Designing a small binder for a Dictyobacter peroxiredoxin

How does a small protein grip a surface where positive charges are interspersed with greasy side chains? The site on this target, a peroxiredoxin from Dictyobacter, is rich in lysine and arginine, whose charged tips sit on long hydrocarbon stems. A binder can pair with the tips or lie against the stems and their nonpolar neighbours, and each position must suit its own surroundings.

The target sequence: MHMQMNVQAKLDSALRFNIDTGTGHSLILDTDEPDSGEESAGPCPMELLLSALAGCAGIEIMTILRKMKQDIHDYAIEAHGEKVPQPPHIFHTITVEHHFTGSNIHADAIQRAISLVEKRYCSVGLMIDQTTQITHTFSIQNM

The starting binder, a miniprotein of 72 residues: GEVLTEDSTAAEKVDAFAAALDDPGFDPKENEDIVYAWIDAWIRSDIDPEDDSPEVVELARLFTETTERLLQ

In silico complex, binder last:
Amino acid sequence: MHMQMNVQAKLDSALRFNIDTGTGHSLILDTDEPDSGEESAGPCPMELLLSALAGCAGIEIMTILRKMKQDIHDYAIEAHGEKVPQPPHIFHTITVEHHFTGSNIHADAIQRAISLVEKRYCSVGLMIDQTTQITHTFSIQNM
Amino acid sequence: GEVLTEDSTAAEKVDAFAAALDDPGFDPKENEDIVYAWIDAWIRSDIDPEDDSPEVVELARLFTETTERLLQ
């Protein structure tokens, strides 16, 4: 386990940043308000925050469910954030929707995995929930 | 039951976990720190979740039952 984690963000052009992670990956971060007629080149910072939450929760939930022998064939997550109306417009609430497809998936196993993640295992969620209400919901498609 | 230390192996932690679950005097809610240490060890173990040997299936059952009792 690494106790330190580092990223480097470097201005590329306009307000676009090229980010290199300490794990050796790159992504482009851009403004959500590009100039007229231009398309953004990547996600905005608040979208990366939602993505980090969905990914952290998803990794931990999937790990736990596999240890519980749940047979998950497909797993998709949606995260929906609602901002306060006053600047700097932080998220007041985030809803995270978990969609599972598989065989013999048990709803109580998913609820237990979500509870463990909320209480202990999703570090991103534990940081964010200091200022933002996070709610998890799920659906199951058993084949 | 065995006494868990920070030097205990993952297998020793799992064996102590199974023994504690069978002890009728053991209350997971009165021992949350110890129980979460066992859950941590299971979640982070190198045990292959696709391993269907009887031992691993039994450990998965114990993990499930203990999280159920802890989260009630």
């Amino acid at each position: 386990m690494h106790m330190q984690m580092n990223v480097q963000a470097k201005l590329d052009s306009a307000l676009r940043f090229n980010i290199d992670t300490g794990t050796g990956h790159s992504l482009i971060l851009d403004t959500d308000e590009p100039d007229s007629g231009e398309e953004s080149a990547g996600p905005c910072p608040m979208e990366l925050l939602l993505s980090a939450l969905a990914g952290c929760a998803g990794i931990e939930i999937m790990t736990i469910l596999r240890k519980m022998k749940q047979d998950i064939h497909d797993y998709a997550i949606e995260a929906h954030g609602e901002k306060v109306p006053q600047p700097p417009h932080i998220f007041h609430t985030i809803t995270v929707e978990h969609h599972f497809t598989g065989s013999n998936i048990h709803a109580d196993a998913i609820q237990r995995a979500i509870s463990l993640v909320e209480k202990r295992y999703c570090s991103v969620g534990l940081m964010i929930d200091q200022t933002t209400q996070i709610t998890h919901t799920f659906s199951i498609q058993n084949m | 039951g065995e006494v868990l230390t920070e030097d205990s192996t993952a297998a020793e932690k799992v064996d102590a976990f199974a023994a504690a679950l069978d002890d009728p005097g053991f209350d997971p809610k009165e021992n949350e720190d110890i129980v979460y240490a066992w859950i941590d060890a299971w979640i982070r173990s190198d045990i292959d979740p696709e391993d269907d040997s009887p031992e691993v299936v039994e450990l998965a059952r114990l993990f499930t039952e203990t999280t159920e009792r802890l989260l009630q």

At the outset, the binder's second helix faces the target's Glu60, Ile64, Arg120 and Tyr121. The loop after it runs along target residues Arg66, Lys67 and Lys69, and the third helix reaches across the target's Met68 toward Arg112 and Leu116. Every structure and outcome here is computed, not measured in an assay. Substitutions are always in the binder, and each mutant is built on and compared with the running best, initially the starting design.

Does the Thr9Ser, Thr66Val mutant gain or lose affinity? It is predicted to gain, and becomes the running best. Neither position, one in a loop and one in the third helix, keeps contact with the target before or after. Elsewhere, the binder's Tyr36 picks up target Tyr121, while its Asp52 loses a salt bridge to target Lys69. These mixed shifts do not explain the gain.

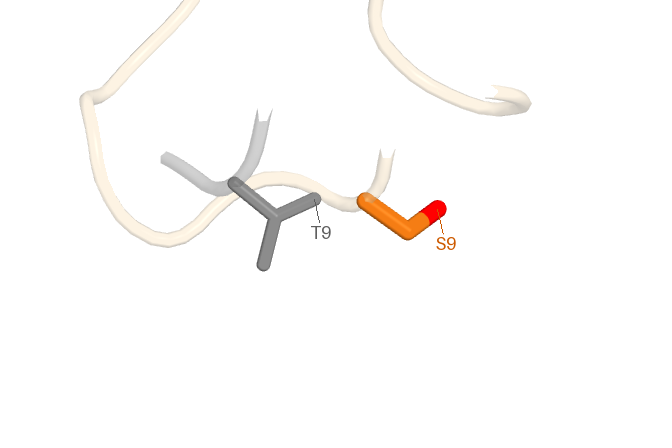
Thr9Ser, with the old binder laid onto the new pose and no target residue close enough to draw; close-ups show old side chains in gray, new ones in orange and target residues in blue. Each close-up shows one of several predicted models, with close polar atoms joined by dashes; a bond that most other predictions lack is treated as absent in the text.

If we introduce Pro28Phe, should we expect the binder to improve? Yes, improvement is expected, and the substitution is carried forward. This loop position stays clear of the target with either side chain. The binder's Ile43 and Asp51 gain backbone hydrogen bonds to target Lys67 and Lys69, though other contacts lapse. The effect is presumably indirect, perhaps through how the binder's helices sit together.

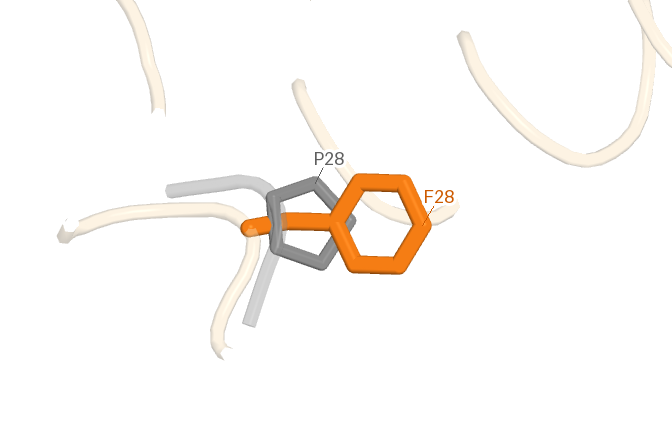
Pro28Phe, with no target residue near enough to be drawn.

Which direction does affinity move with Glu50Gln and Thr64Ile? In the prediction it stays about level, so the running best stands. In the binder's loop, Gln50 gives up the salt bridge that glutamate made with target Arg66. In its third helix, isoleucine settles against target Met68, which threonine only grazed. Either the changes offset each other or neither matters much.

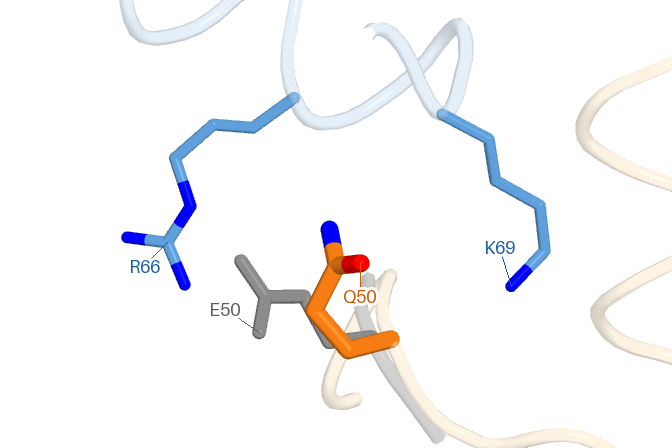
Glu50Gln beside the target's Arg66 and Lys69.

Is the combination of Ser45Gly, Ile47Phe and Glu68Arg harmful or helpful? Harmful, by the prediction, and it is set aside. In the binder's loop, Gly45 keeps the backbone hydrogen bond to target Lys67, and Phe47 leans more fully on that lysine. In the third helix, Arg68 trades glutamate's salt bridge with target Arg112 for one with target Asp108, bringing its own positive charge close to Arg112. Repulsion is a plausible cost, although the loop substitutions may share the blame.

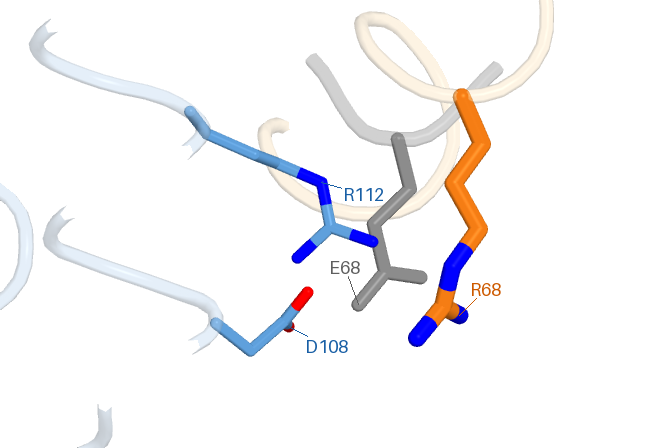
Glu68Arg with the target's Asp108 and Arg112.

Does pairing Val56Asp with Thr67Gln improve binding, or is it a liability? It is a large predicted liability, and is dropped. Both positions are in the binder's third helix. Thr67 lay against target Met68 and Leu116 and hydrogen-bonded to Arg112; glutamine contacts that arginine and bonds to its backbone, but leaves the two nonpolar residues. Asp56, like the valine, only skims target Lys69, so its charge earns no salt bridge. Either substitution could be responsible.

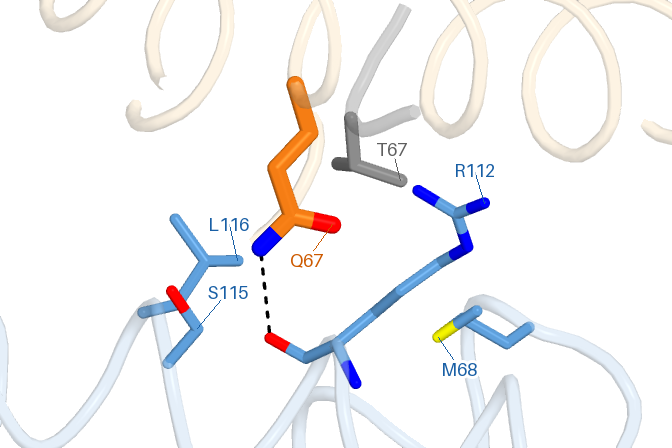
Thr67Gln among the target's Met68, Arg112, Ser115 and Leu116.

Does the Val56Asp, Thr64Gln mutant retain less affinity than the running best? Yes, far less in the model, and it is not kept. The binder's Gln64 adds a backbone hydrogen bond with target Arg112, while Asp56 again finds no firm partner. Two large declines sharing Val56Asp cast suspicion on it: aspartate is a poor helix former, and may disturb the start of the third helix. It is never tested alone, however.

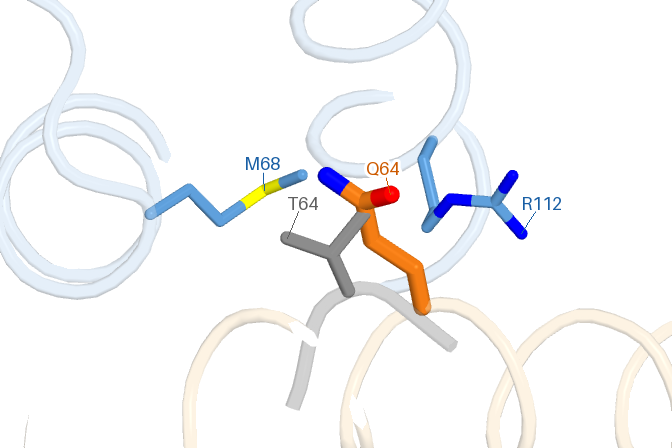
Thr64Gln near the target's Met68 and Arg112.

Does the Thr67Val, Glu68Phe mutant gain or lose affinity? A gain is predicted, making this the new running best. In the binder's third helix, Val67 gives up threonine's hydrogen bond to target Arg112 but nestles against that residue, Met68 and Leu116. Phe68 gives up the salt bridge to Arg112 and spreads over target Asp108, Ala109 and Arg112. Covering this patch with nonpolar side chains seems worth more than those polar links, which must compete with water. The credit belongs to the pair.

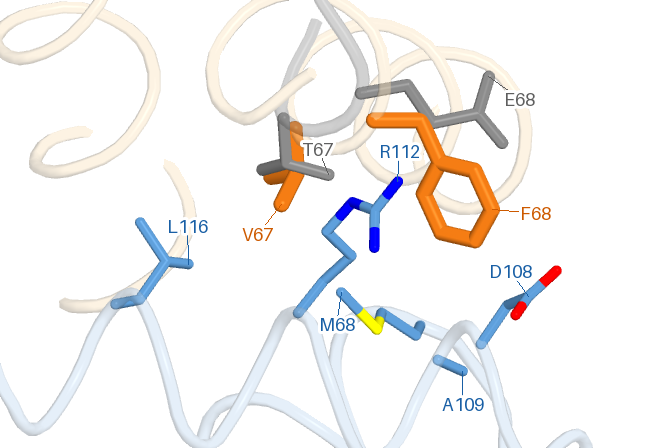
Thr67Val and Glu68Phe with the target's Met68, Asp108, Ala109, Arg112 and Leu116.

If we introduce Glu58Arg, should we expect improvement? No, expect no meaningful change; the running best keeps its glutamate. Neither side chain reaches the target from this spot on the third helix, which probably explains why even a charge reversal passes unnoticed.

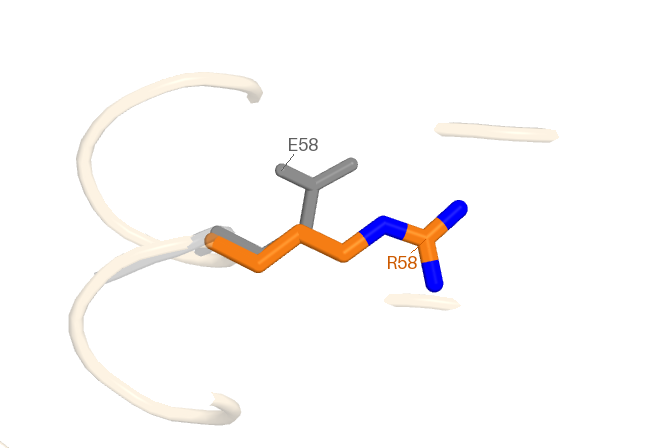
Glu58Arg, with no target residue within drawing range.

Which way does affinity move with Ile47Leu and Pro49Leu? Downward, the model says, so both are left behind. The binder's Pro49 rested on target Arg66 and Lys67 and made a backbone hydrogen bond with Lys69. Leucine keeps only the Arg66 contact, and Leu47 loses isoleucine's faint touch on target Lys67. Proline's rigid ring may hold this loop in a shape that fits the target, though the two substitutions are not separated.

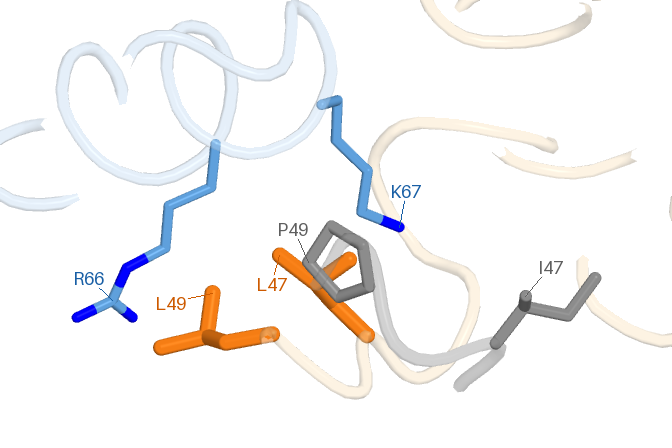
Pro49Leu and Ile47Leu by the target's Arg66 and Lys67, with the old binder laid onto the new pose.

Is Phe63Val harmful or helpful? Very harmful, according to the prediction, and the phenylalanine stays. From the binder's third helix, its ring lay against target Ile64, Lys67 and Met68. Valine is nonpolar too, but holds none of these contacts, apparently because it is too short. The binder's Trp42 picks up target Ile64 and Met68 without making up the loss.

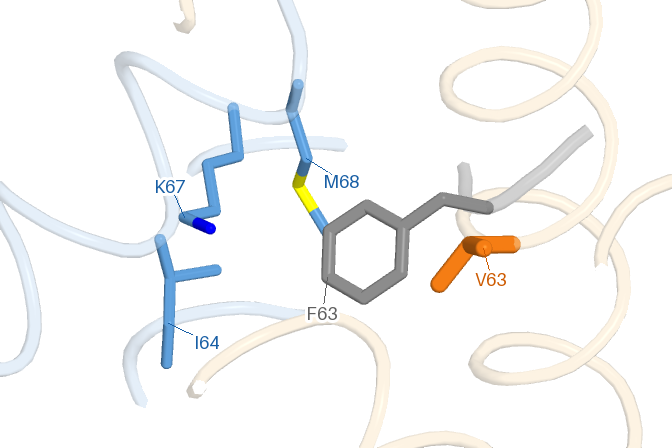
Phe63Val facing the target's Ile64, Lys67 and Met68.

Does Phe63Gln improve binding, or is it a liability? It is computed to be a severe liability, and is discarded. Glutamine reaches target Met68 but misses Ile64 and Lys67, and brings a polar amide into a greasy spot. Taken with valine, this suggests that the position needs both bulk and nonpolar character, which an aromatic ring supplies.

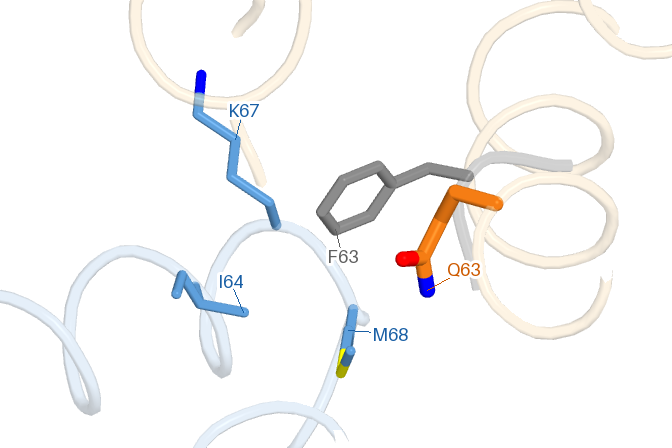
Phe63Gln and the target's Ile64, Lys67 and Met68.

Does the Ile39Lys, Phe68Glu mutant retain less affinity than the running best? Yes, it is predicted to retain far less, and is not kept. The model cannot place this binder reliably, so there are no new contacts to read. The mutant removes the ring covering target Asp108, Ala109 and Arg112, and puts a positive charge on the second helix where isoleucine brushed target Tyr121, next to Arg120. Earlier designs docked with Glu68, so the lysine, or the combination, is the likelier cause of the lost fit.

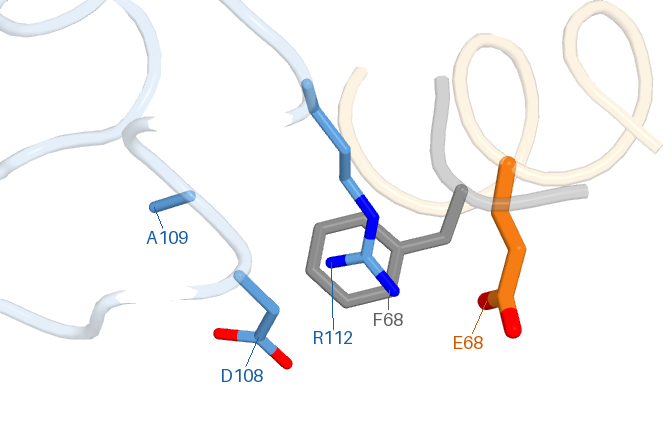
Phe68Glu with the target's Asp108, Ala109 and Arg112.

Does the Asp40Pro mutant gain or lose affinity? It loses heavily in the prediction, so aspartate remains. The binder's Asp40 formed a salt bridge with target Arg120 and a hydrogen bond with Tyr121. Proline still touches the tyrosine but makes neither bond, and a new salt bridge from binder Asp33 to target Arg120 does not rescue it. Proline also lacks the backbone NH that a helix needs, so distortion of the second helix may add to the cost.

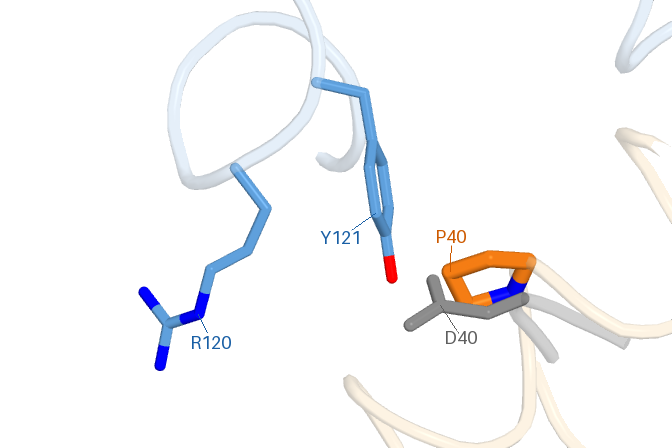
Asp40Pro next to the target's Arg120 and Tyr121.

If we introduce Tyr36His and Ile43Trp, should we expect improvement? No, expect a steep decline, which leaves the running best unchanged. On the binder's second helix, His36 lies against target Arg120 as tyrosine did. Trp43 keeps isoleucine's contacts with target Ile64 and Tyr121 and adds Glu60 and Thr63. Yet the binder's Trp42 and Ser45 lose hydrogen bonds to target Lys67, and its Arg44 loses the salt bridge to target Glu60. The bulky ring may be wedging its neighbours away, though histidine could contribute too.

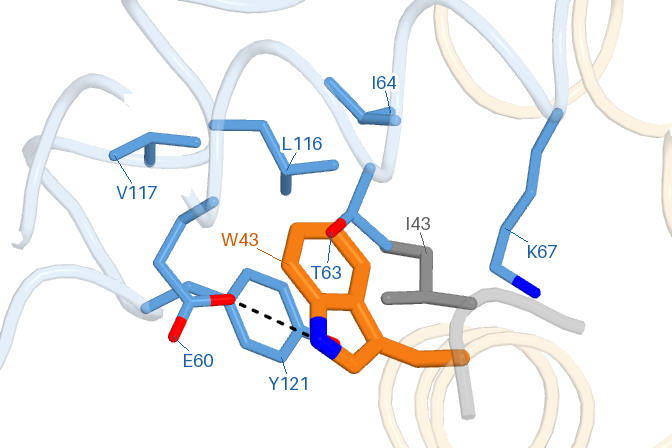
Ile43Trp surrounded by target residues including Glu60, Thr63, Ile64 and Tyr121.

Which direction does affinity take with Tyr36Lys, Ile39Glu and Glu50Met? Sharply downward, as modelled, and none is carried forward. The binder's Glu39 forms a salt bridge with target Arg120, but its Asp40 loses one to the same arginine. Lys36 replaces an aromatic ring with a like charge against that residue, while in the loop Met50 makes fuller contact with target Arg66. Crowding charges around Arg120 may be the problem, but no single substitution is isolated.

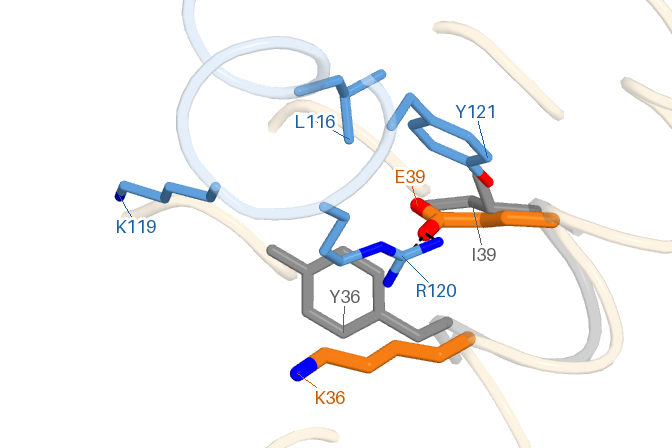
Tyr36Lys and Ile39Glu with the target's Leu116, Lys119, Arg120 and Tyr121.

Is the combination of Glu6Lys, Ile34Glu and Glu58Arg harmful or helpful? Helpful, the prediction says, and all three enter the running best. These positions, in an early loop, the second helix and the third helix, have no lasting contact with the target before or after. The binder's Tyr36 gains contact with target Leu116, but the contacts offer little further explanation. Glu58Arg was neutral alone, which points to the other substitutions or to a joint effect.

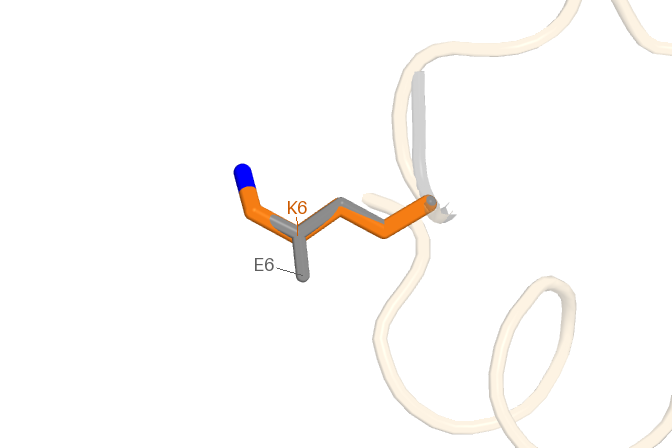
Glu6Lys, with no target residue close enough to appear.

Do Ile39Leu and Arg44Lys improve binding, or are they a liability? Neither; the pair is predicted to be neutral and is not adopted. On the second helix, Leu39 only grazes target Leu116 and Tyr121, where isoleucine rested on the tyrosine. Lys44 loses arginine's salt bridge to target Glu60, so that bridge appears dispensable here.

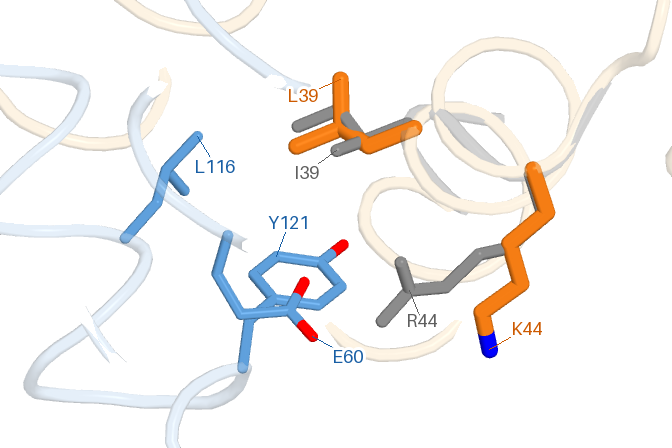
Ile39Leu and Arg44Lys with the target's Glu60, Leu116 and Tyr121.

Does the Ile39Gly, Phe68Arg mutant retain less affinity than the running best? Yes, it is expected to retain less, and is set aside. With no side chain, the binder's Gly39 hardly meets target Tyr121, and may loosen its helix. Arg68 forms a salt bridge with target Asp108 but gives up the ring's contacts with Ala109 and Arg112. Both mutants carrying Arg68 decline, although each has other substitutions.

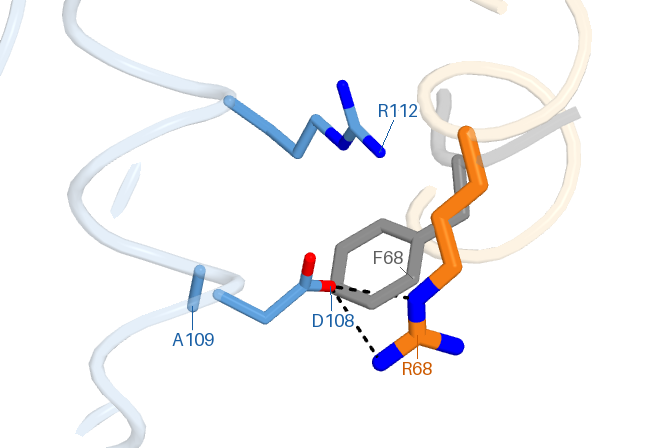
Phe68Arg beside the target's Asp108, Ala109 and Arg112.

The best design overall carries Glu6Lys, Thr9Ser, Pro28Phe, Ile34Glu, Glu58Arg, Thr66Val, Thr67Val and Glu68Phe. It is predicted to bind far better than the starting design, with a confidently modelled interface.

Its sequence: GEVLTKDSSAAEKVDAFAAALDDPGFDFKENEDEVYAWIDAWIRSDIDPEDDSPEVVRLARLFTEVVFRLLQ

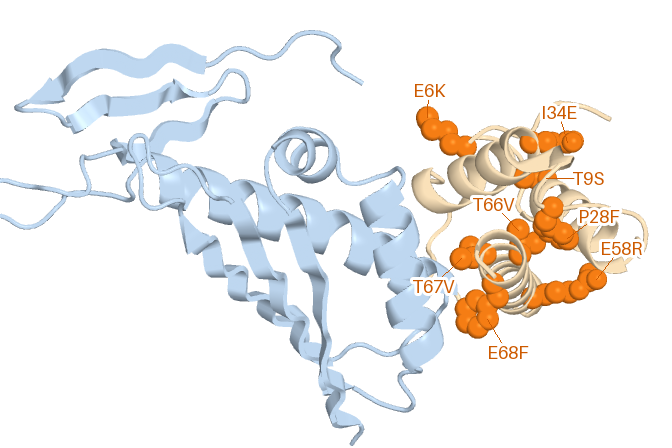
The final complex, with the target in pale blue, the binder in pale orange and side chains that differ from the start as orange spheres.

So what does this target want? The predictions favor nonpolar cover from the binder's third helix. The clearest case is a large aromatic side chain at binder position 63, against target Ile64, Lys67 and Met68. Binder Val67 and Phe68 are favored as a pair over the patch around target Arg112, with binder Leu71 extending the cover to target Leu116 and Lys119.

On the second helix, the predictions favor keeping Asp40 to hydrogen-bond with target Tyr121, flanked by aromatic Tyr36 and medium-sized nonpolar residues at binder positions 39 and 43. The binder's Trp42 and the following loop, including Pro49, hold target Lys67 and Lys69 largely through backbone hydrogen bonds, so that shape is worth preserving. Positions away from the interface can help too, for reasons the contacts leave unclear.

The predictions argue against a small or polar residue at binder position 63 and against proline at 40. Less certainly, since these came with other substitutions, they disfavor tryptophan at 43, aspartate at 56, arginine at 68, and charged residues at 36 or 39. Despite the site's many charges, a new salt bridge is no guarantee of a better predicted binder.